User: What surface does this 85-residue minibinder cover? Its target is an IPExxxVDY family protein from unclassified Bacteroidota, possibly a single domain.

Target: MGVFVLAYMKKVFLDIGFDYDFLLLGIVSQEKAHRLVWFINNQLSYHFAHDGELVMYEEEEPVAAYTKYAFKDEMNHLKFFIVENKDESSYLIPELRQVDFFMMIKGALDFLDVKTLITNMKPIEPIQLITEIDHQKLKSKQNLIF

Starting binder: MRVKIPLEDGGEVEVEVDLPPEDEEELKRAVREIYEKQGENGKKVLEEVEEELMKLYKAFFQGKISIKEFRENIKKLTKKILKSI

Computed backbone of the complex, before any changes:
Amino acid sequence: MGVFVLAYMKKVFLDIGFDYDFLLLGIVSQEKAHRLVWFINNQLSYHFAHDGELVMYEEEEPVAAYTKYAFKDEMNHLKFFIVENKDESSYLIPELRQVDFFMMIKGALDFLDVKTLITNMKPIEPIQLITEIDHQKLKSKQNLIF
Amino acid sequence: MRVKIPLEDGGEVEVEVDLPPEDEEELKRAVREIYEKQGENGKKVLEEVEEELMKLYKAFFQGKISIKEFRENIKKLTKKILKSI
């Protein structure tokens, strides 16, 4: 019964078609963003490319910018992002400052084998930890809407 | 392993953490050995280790220890299990 309720809730959020219907992974790595992305592309045969920055504003002034990479999996109707959590002294998600990068996955999540993805990422040399994050519980979750 | 991380304002965030393969393999091997050699007596040691592991995850995500210190303490936990055999 709990499994059906969880699946139902995901379906309802997908039907409203915006906010928080995505998967969030946290990555702990001491590598630079472009190097981490290179390792991920190489090991997973993915095609992340630089996709500008996620800019945060206060009163119409830019106060932080977080490097972003994107990769579209057209066959499975999925869109992947990698976003830095840290910009100088600011954090995209301050309650998780030990996480260096987020991987966000949007789209037809029913086609995503999350356990296999994590299993394939764990041995990537510069990755020291991977965590699946219940992003609905984050206080700063609105920063992940883009 | 699923971990609830207390926030300073009283809330919580929940994460599921996956260790690097080498750290995970070493810990799994030690756990398997204590079950094989001590059975029920090993359960008390493993319960204590699980509590320590949970504390390490919380300390790391709260910024109290570095990733290097975290991984060193995981190795210490693995050795602690093996010593209790």

Model: It covers the target's strand from Q128 to I133, a neighbouring patch around V28 and Q98, and the flanking lysines K122 and K139. The binder's second strand pairs with that target strand, while its second and third helices rest on the patch. All structures and binding effects here are computational predictions, not measurements.

User: Does the binder mutant L19I with I67R bind better or worse than this starting baseline?

Model: Far worse, the predictions say, with no reliable bound structure. Binder L19, on the second strand, only grazes the target, but I67 in the third helix packs against target V28, Q128 and L129. A long, charged arginine plausibly suits that greasy patch poorly, though either mutation could be responsible.

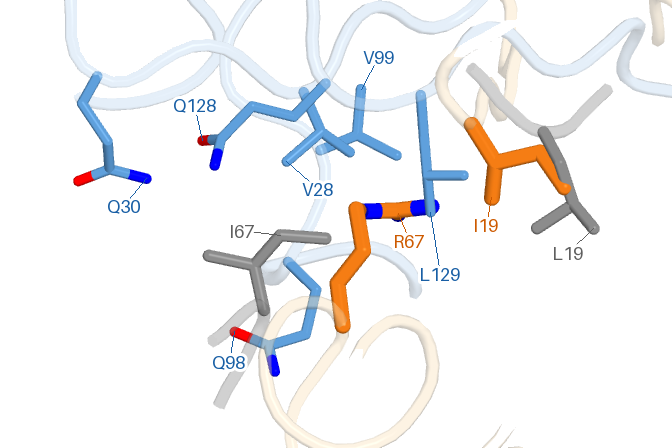
I67R and L19I are overlaid on the earlier pose near target V28, Q128 and L129, with old side chains gray, new ones orange and target residues blue. Here and below, any dashes link polar atoms that lie close in one sampled model; a bond that most other predictions lack is treated as absent in the text.

User: What verdict would you give E12L with L19Q?

Model: Very unfavourable; predicted binding collapses and the pose is uncertain. Binder E12 just brushes target K137, and L19 does the same with K122 and L129. Such light contacts don't explain the loss, although a polar glutamine might disturb the binder's own packing.

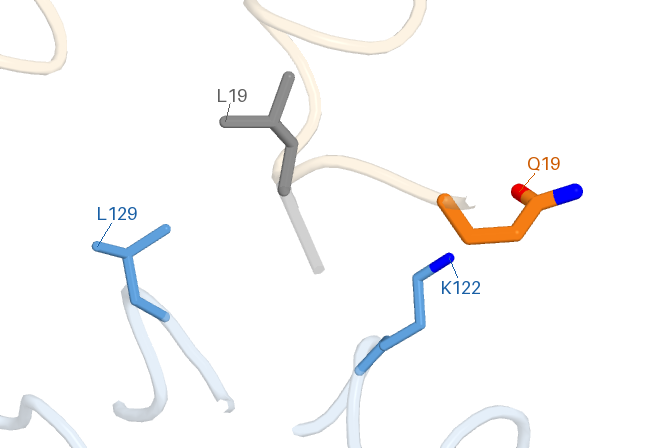
L19Q is overlaid on the earlier pose beside target K122 and L129.

User: What does E16S do to affinity?

Model: It leaves predicted affinity about unchanged, so the baseline stays. Serine keeps this strand position's backbone hydrogen bonds with target T131 and E132. It also removes a negative charge near E132, with no evident benefit.

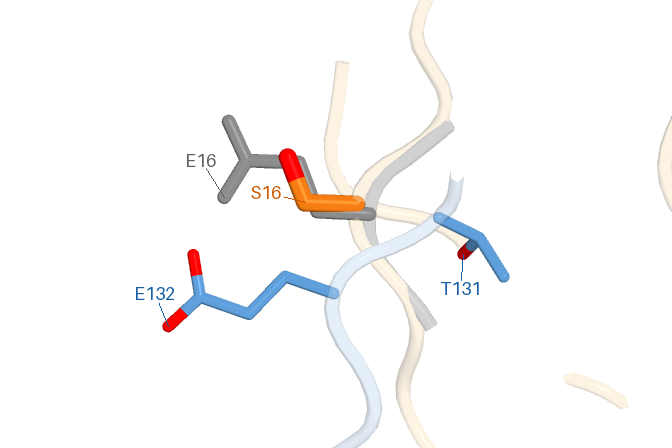
E16S is shown with target T131 and E132.

User: Is V15M a better or worse one to order?

Model: Far better; modelled binding improves greatly, and this becomes the baseline. On the binder's second strand, valine packs against target I133, while methionine reaches both I133 and T131. Binder F61 loses its packing on T131. The longer, flexible hydrophobic chain probably fills the space beside the target strand more fully.

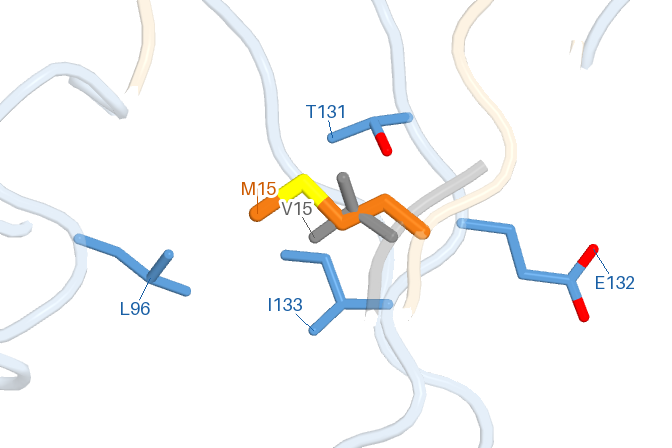
V15M is shown among target L96, T131, E132 and I133.

User: How do you rate E16L with F61Q?

Model: Strongly unfavourable in the predictions, which settle on no dependable pose. Binder E16 pairs through its backbone with target T131 and E132, as leucine could in principle. F61, in the second helix, lies lightly against target Q98, V99, L129 and T131. Losing its ring may loosen the hydrophobic packing there, but the two effects can't be separated.

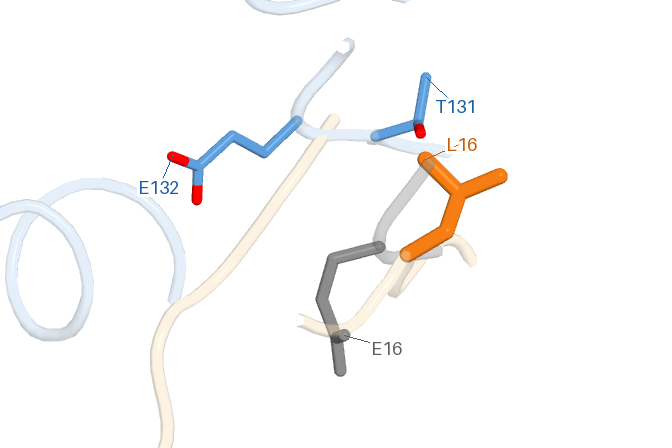
E16L is overlaid on the earlier pose next to target T131 and E132.

User: Tell me what M15V with V17M does to affinity.

Model: It lowers predicted affinity. Back as valine, binder position 15 only skims target T131 and I133. Methionine at 17 makes no stable contact, where valine lightly touched target L129, I130 and T131. Binder D18 also loses its backbone bond with target I130, and new salt bridges elsewhere don't compensate. Methionine's benefit seems specific to position 15.

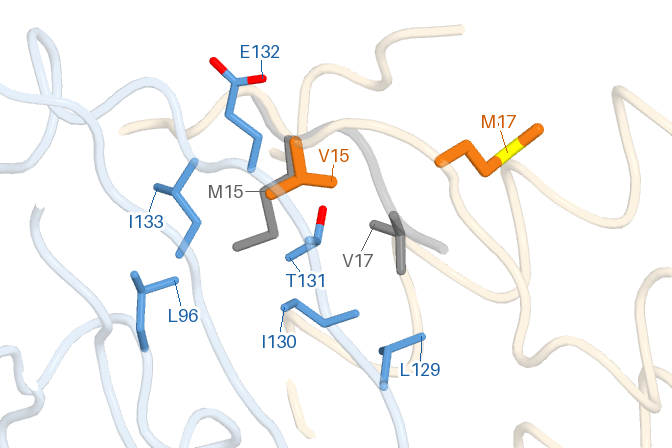
M15V and V17M are shown along target L129 to I133.

User: Would D9A with E12D bind better or worse?

Model: Worse; computed binding drops. Binder D9, in the loop between the strands, forms a salt bridge with target K139. Alanine still packs there but can't pair with the charge. Position 12 grazes target K137 either way, so the lost bridge is the likelier cause.

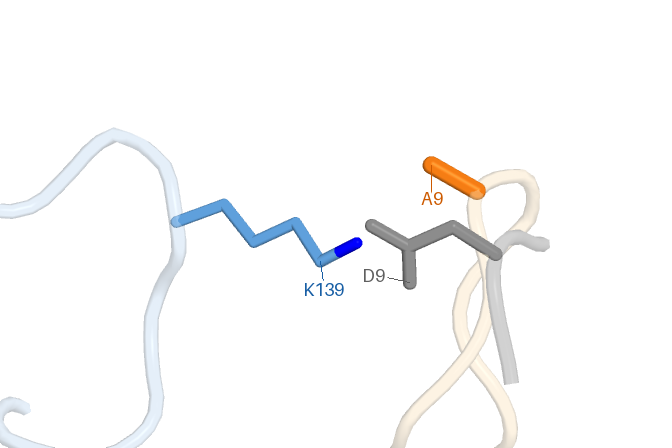
D9A is shown beside target K139.

User: What's the verdict on V13K with G63Q?

Model: Very unfavourable, with predicted binding too poor for a trustworthy pose. Binder V13 packs against target L138, and lysine would bring a positive charge to that hydrophobic contact, close to target K137. G63 sits in a loop just touching target Q98 and may need glycine's flexibility. Either change could do the damage.

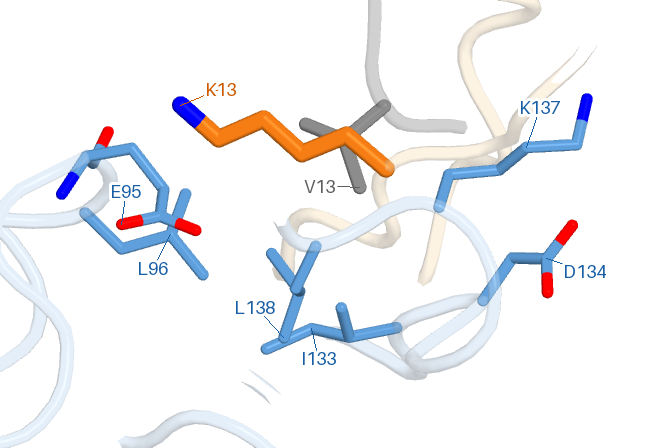
V13K is overlaid on the earlier pose near target I133, K137 and L138.

User: How does E14Y affect affinity?

Model: Predicted affinity falls. Tyrosine keeps this strand position's backbone hydrogen bond with target D134 and removes the like charge beside it. That looks helpful on paper, so the contacts don't account for the decline.

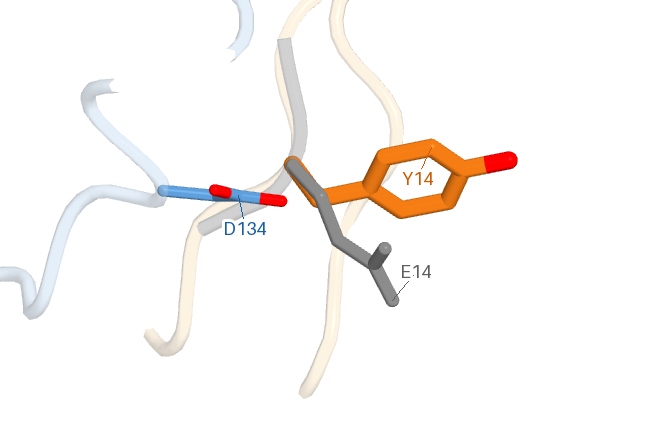
E14Y is shown next to target D134.

User: Should I expect better or worse from E8D with F60Y?

Model: Much worse; the prediction no longer places the binder with confidence. Binder E8 is a loop residue without lasting target contact. F60, in the second helix, packs against target V28, Q98 and L129 and hydrogen-bonds to Q98 through its backbone. Tyrosine adds a hydroxyl there and aspartate shortens the loop's side chain, but this pair can't show which matters.

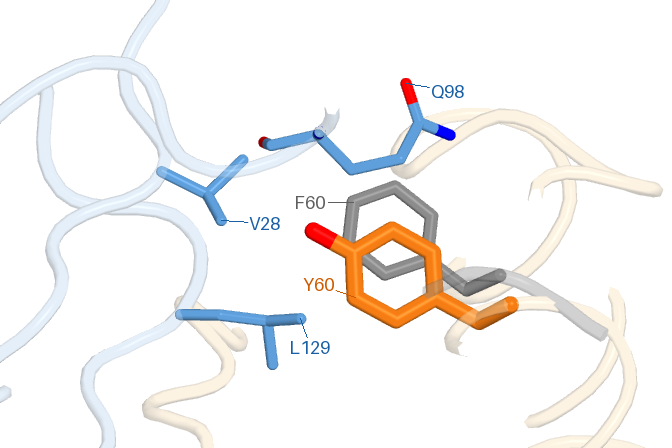
F60Y is overlaid on the earlier pose among target V28, Q98 and L129.

User: What's your call on L7T?

Model: Neutral; modelled binding is flat, and leucine stays. On the binder's first strand, L7 packs against target E95, which the smaller threonine hardly reaches. That contact apparently contributes little.

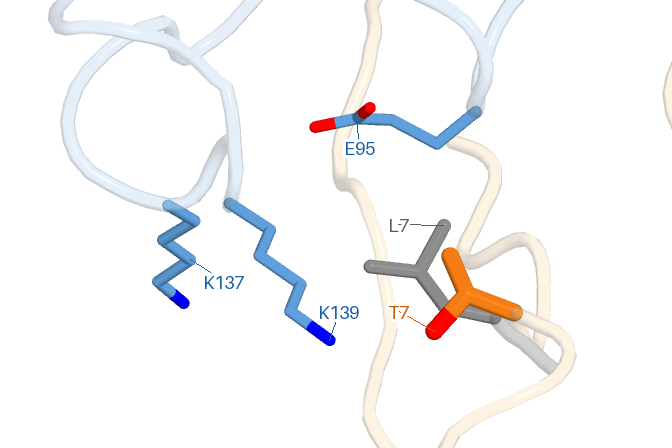
L7T is shown near target E95, K137 and K139.

User: What happens to affinity with D9S and I67T?

Model: It is predicted to drop sharply, leaving no convincing pose. Serine can't form binder D9's salt bridge with target K139, and threonine offers less hydrophobic surface than I67 to target V28, Q128 and L129. Both changes may contribute.

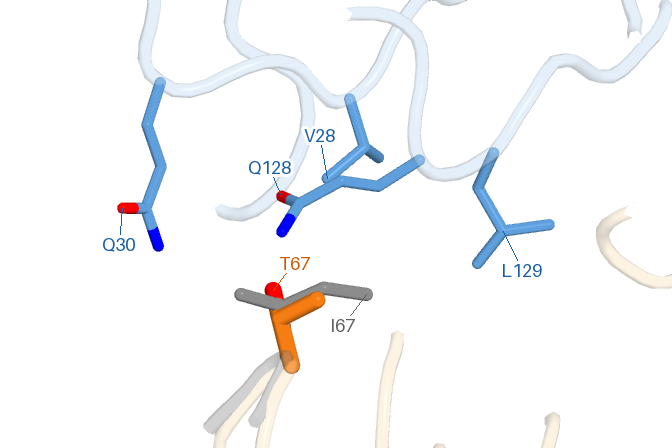
I67T is shown with target V28, Q30, Q128 and L129.

User: Is D18H with E50D better or worse than the baseline?

Model: Better; predicted binding improves, and both mutations join M15 in the baseline. At the end of the binder's second strand, histidine gives up aspartate's salt bridge with target K122. It keeps the packing on I118 and K122 and the backbone bond with I130, while adding packing on I130 and a hydrogen bond to E132. A ring that both packs and bonds seems to suit this mixed surface. Binder position 50 stays clear of the target, so histidine is the likelier contributor, though it isn't tested alone.

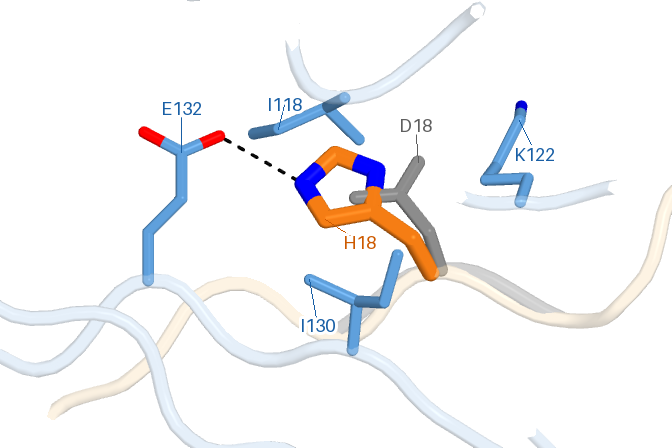
D18H is shown among target I118, K122, I130 and E132.

User: How would you judge E16G with I67L?

Model: Unfavourable; computed binding goes down. Glycine keeps the backbone bond with target E132 but loses the packing binder E16 now makes there, and it may loosen the strand. Leucine at 67 holds target V28 and Q128 but trades L129 for Q30. Binder D9's salt bridge with target K139 also disappears, so several explanations fit.

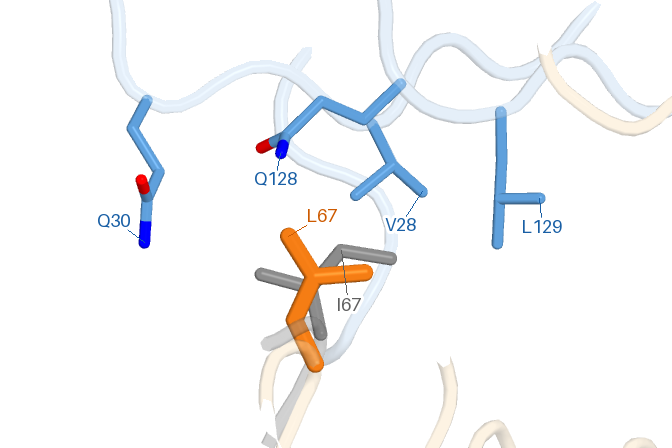
I67L is shown with target V28, Q30, Q128 and L129.

User: What do P20A and P21K do to affinity?

Model: They raise predicted affinity, and both are carried forward. Alanine in the binder's loop packs against target Q128, as proline did. Lysine, at the start of the first helix, keeps the packing on target K122 and P123 and adds a backbone hydrogen bond with K122. Binder E24 gains packing on K122, and binder R71 on Q128. Proline has no backbone NH and restricts the chain, so replacing the pair may let this segment settle closer.

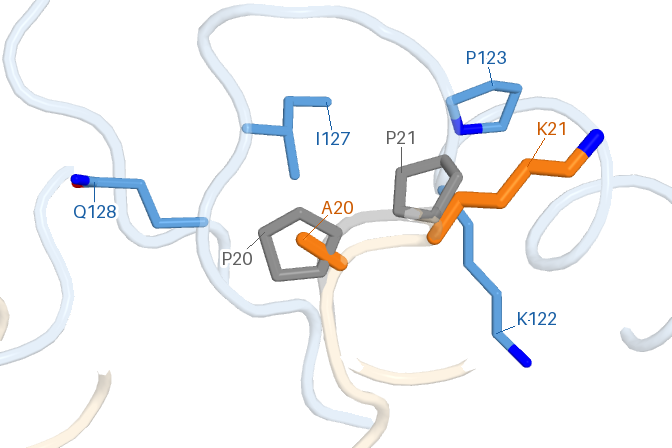
P20A and P21K are shown near target K122, P123, I127 and Q128, with the old binder overlaid on the new pose.

User: Does F60Y alone bind better or worse?

Model: Neither; it is predicted to be about the same, so F60 stays. Tyrosine retains the contacts with target V28, Q98 and L129 and adds a hydrogen bond to Q98's backbone. The earlier collapse may therefore reflect E8D, the combination or the different baseline.

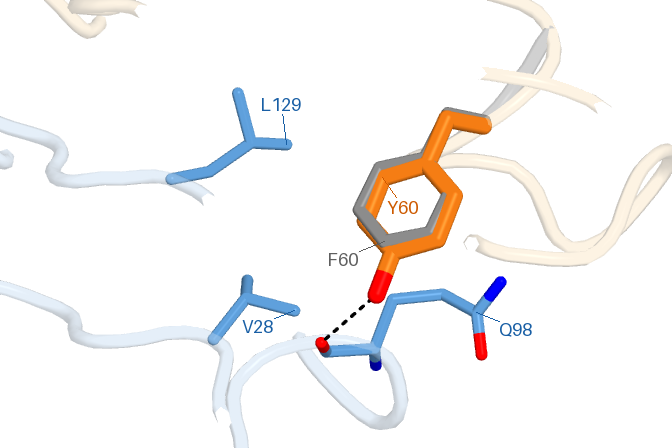
F60Y is shown among target V28, Q98 and L129.

User: What verdict does E12Q with V17I get?

Model: Neutral; expected binding is flat, and neither is kept. Binder position 12 still only grazes target K137. Isoleucine at 17 packs against target L129 instead of valine's T131. Binder F61 gains packing on L129 while I67 loses it, which looks like an even exchange.

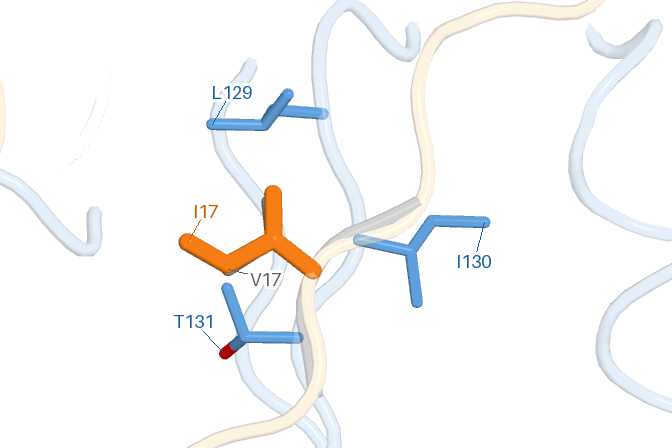
V17I is shown beside target L129, I130 and T131.

User: And the effect of L19W on affinity?

Model: It lowers predicted affinity greatly. Tryptophan packs against target L129, which leucine only brushes. However, binder K21 loses its backbone bond with target K122 and its packing on P123, E24 loses packing on K122, and binder K28 comes near that lysine's like charge. The bulky ring probably displaces the first helix.

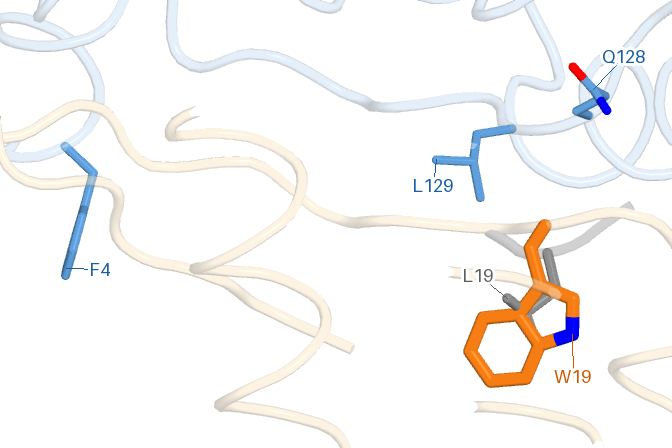
L19W is shown near target F4, Q128 and L129.

User: Which design comes out best, and what does this target want?

Model: The best carries V15M, D18H, P20A, P21K and E50D. It is predicted to bind far better than the start, with a confidently modelled interface.

Final binder: MRVKIPLEDGGEVEMEVHLAKEDEEELKRAVREIYEKQGENGKKVLEEVDEELMKLYKAFFQGKISIKEFRENIKKLTKKILKSI

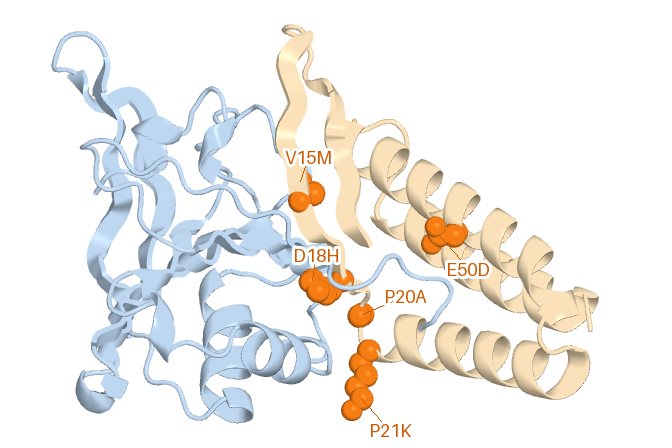
The final complex shows the target in pale blue, the binder in pale orange and the changed side chains as orange spheres.

The predictions favor a binder strand whose positions 14, 16 and 18 pair through their backbones with target D134, E132 and I130. Methionine at 15, against target T131, is the clearest single gain. Paired mutants also support histidine at 18 and alanine and lysine in place of the prolines near target K122.

They favor keeping binder F60, F61, I67 and F70 hydrophobic over target V28, V99 and L129, with V13 against L138 and acidic D9 and E24 facing K139 and K122. Where these are probed, the evidence comes mostly from double mutants. Serine at 16, threonine at 7 and tyrosine at 60 are each tolerated alone.

They disfavor tryptophan at 19, tyrosine at 14 and, less certainly, polar or charged replacements at 13, 61 and 67. Every mutant that replaces L19 fares far worse despite its light target contact, so leucine is the safest choice there.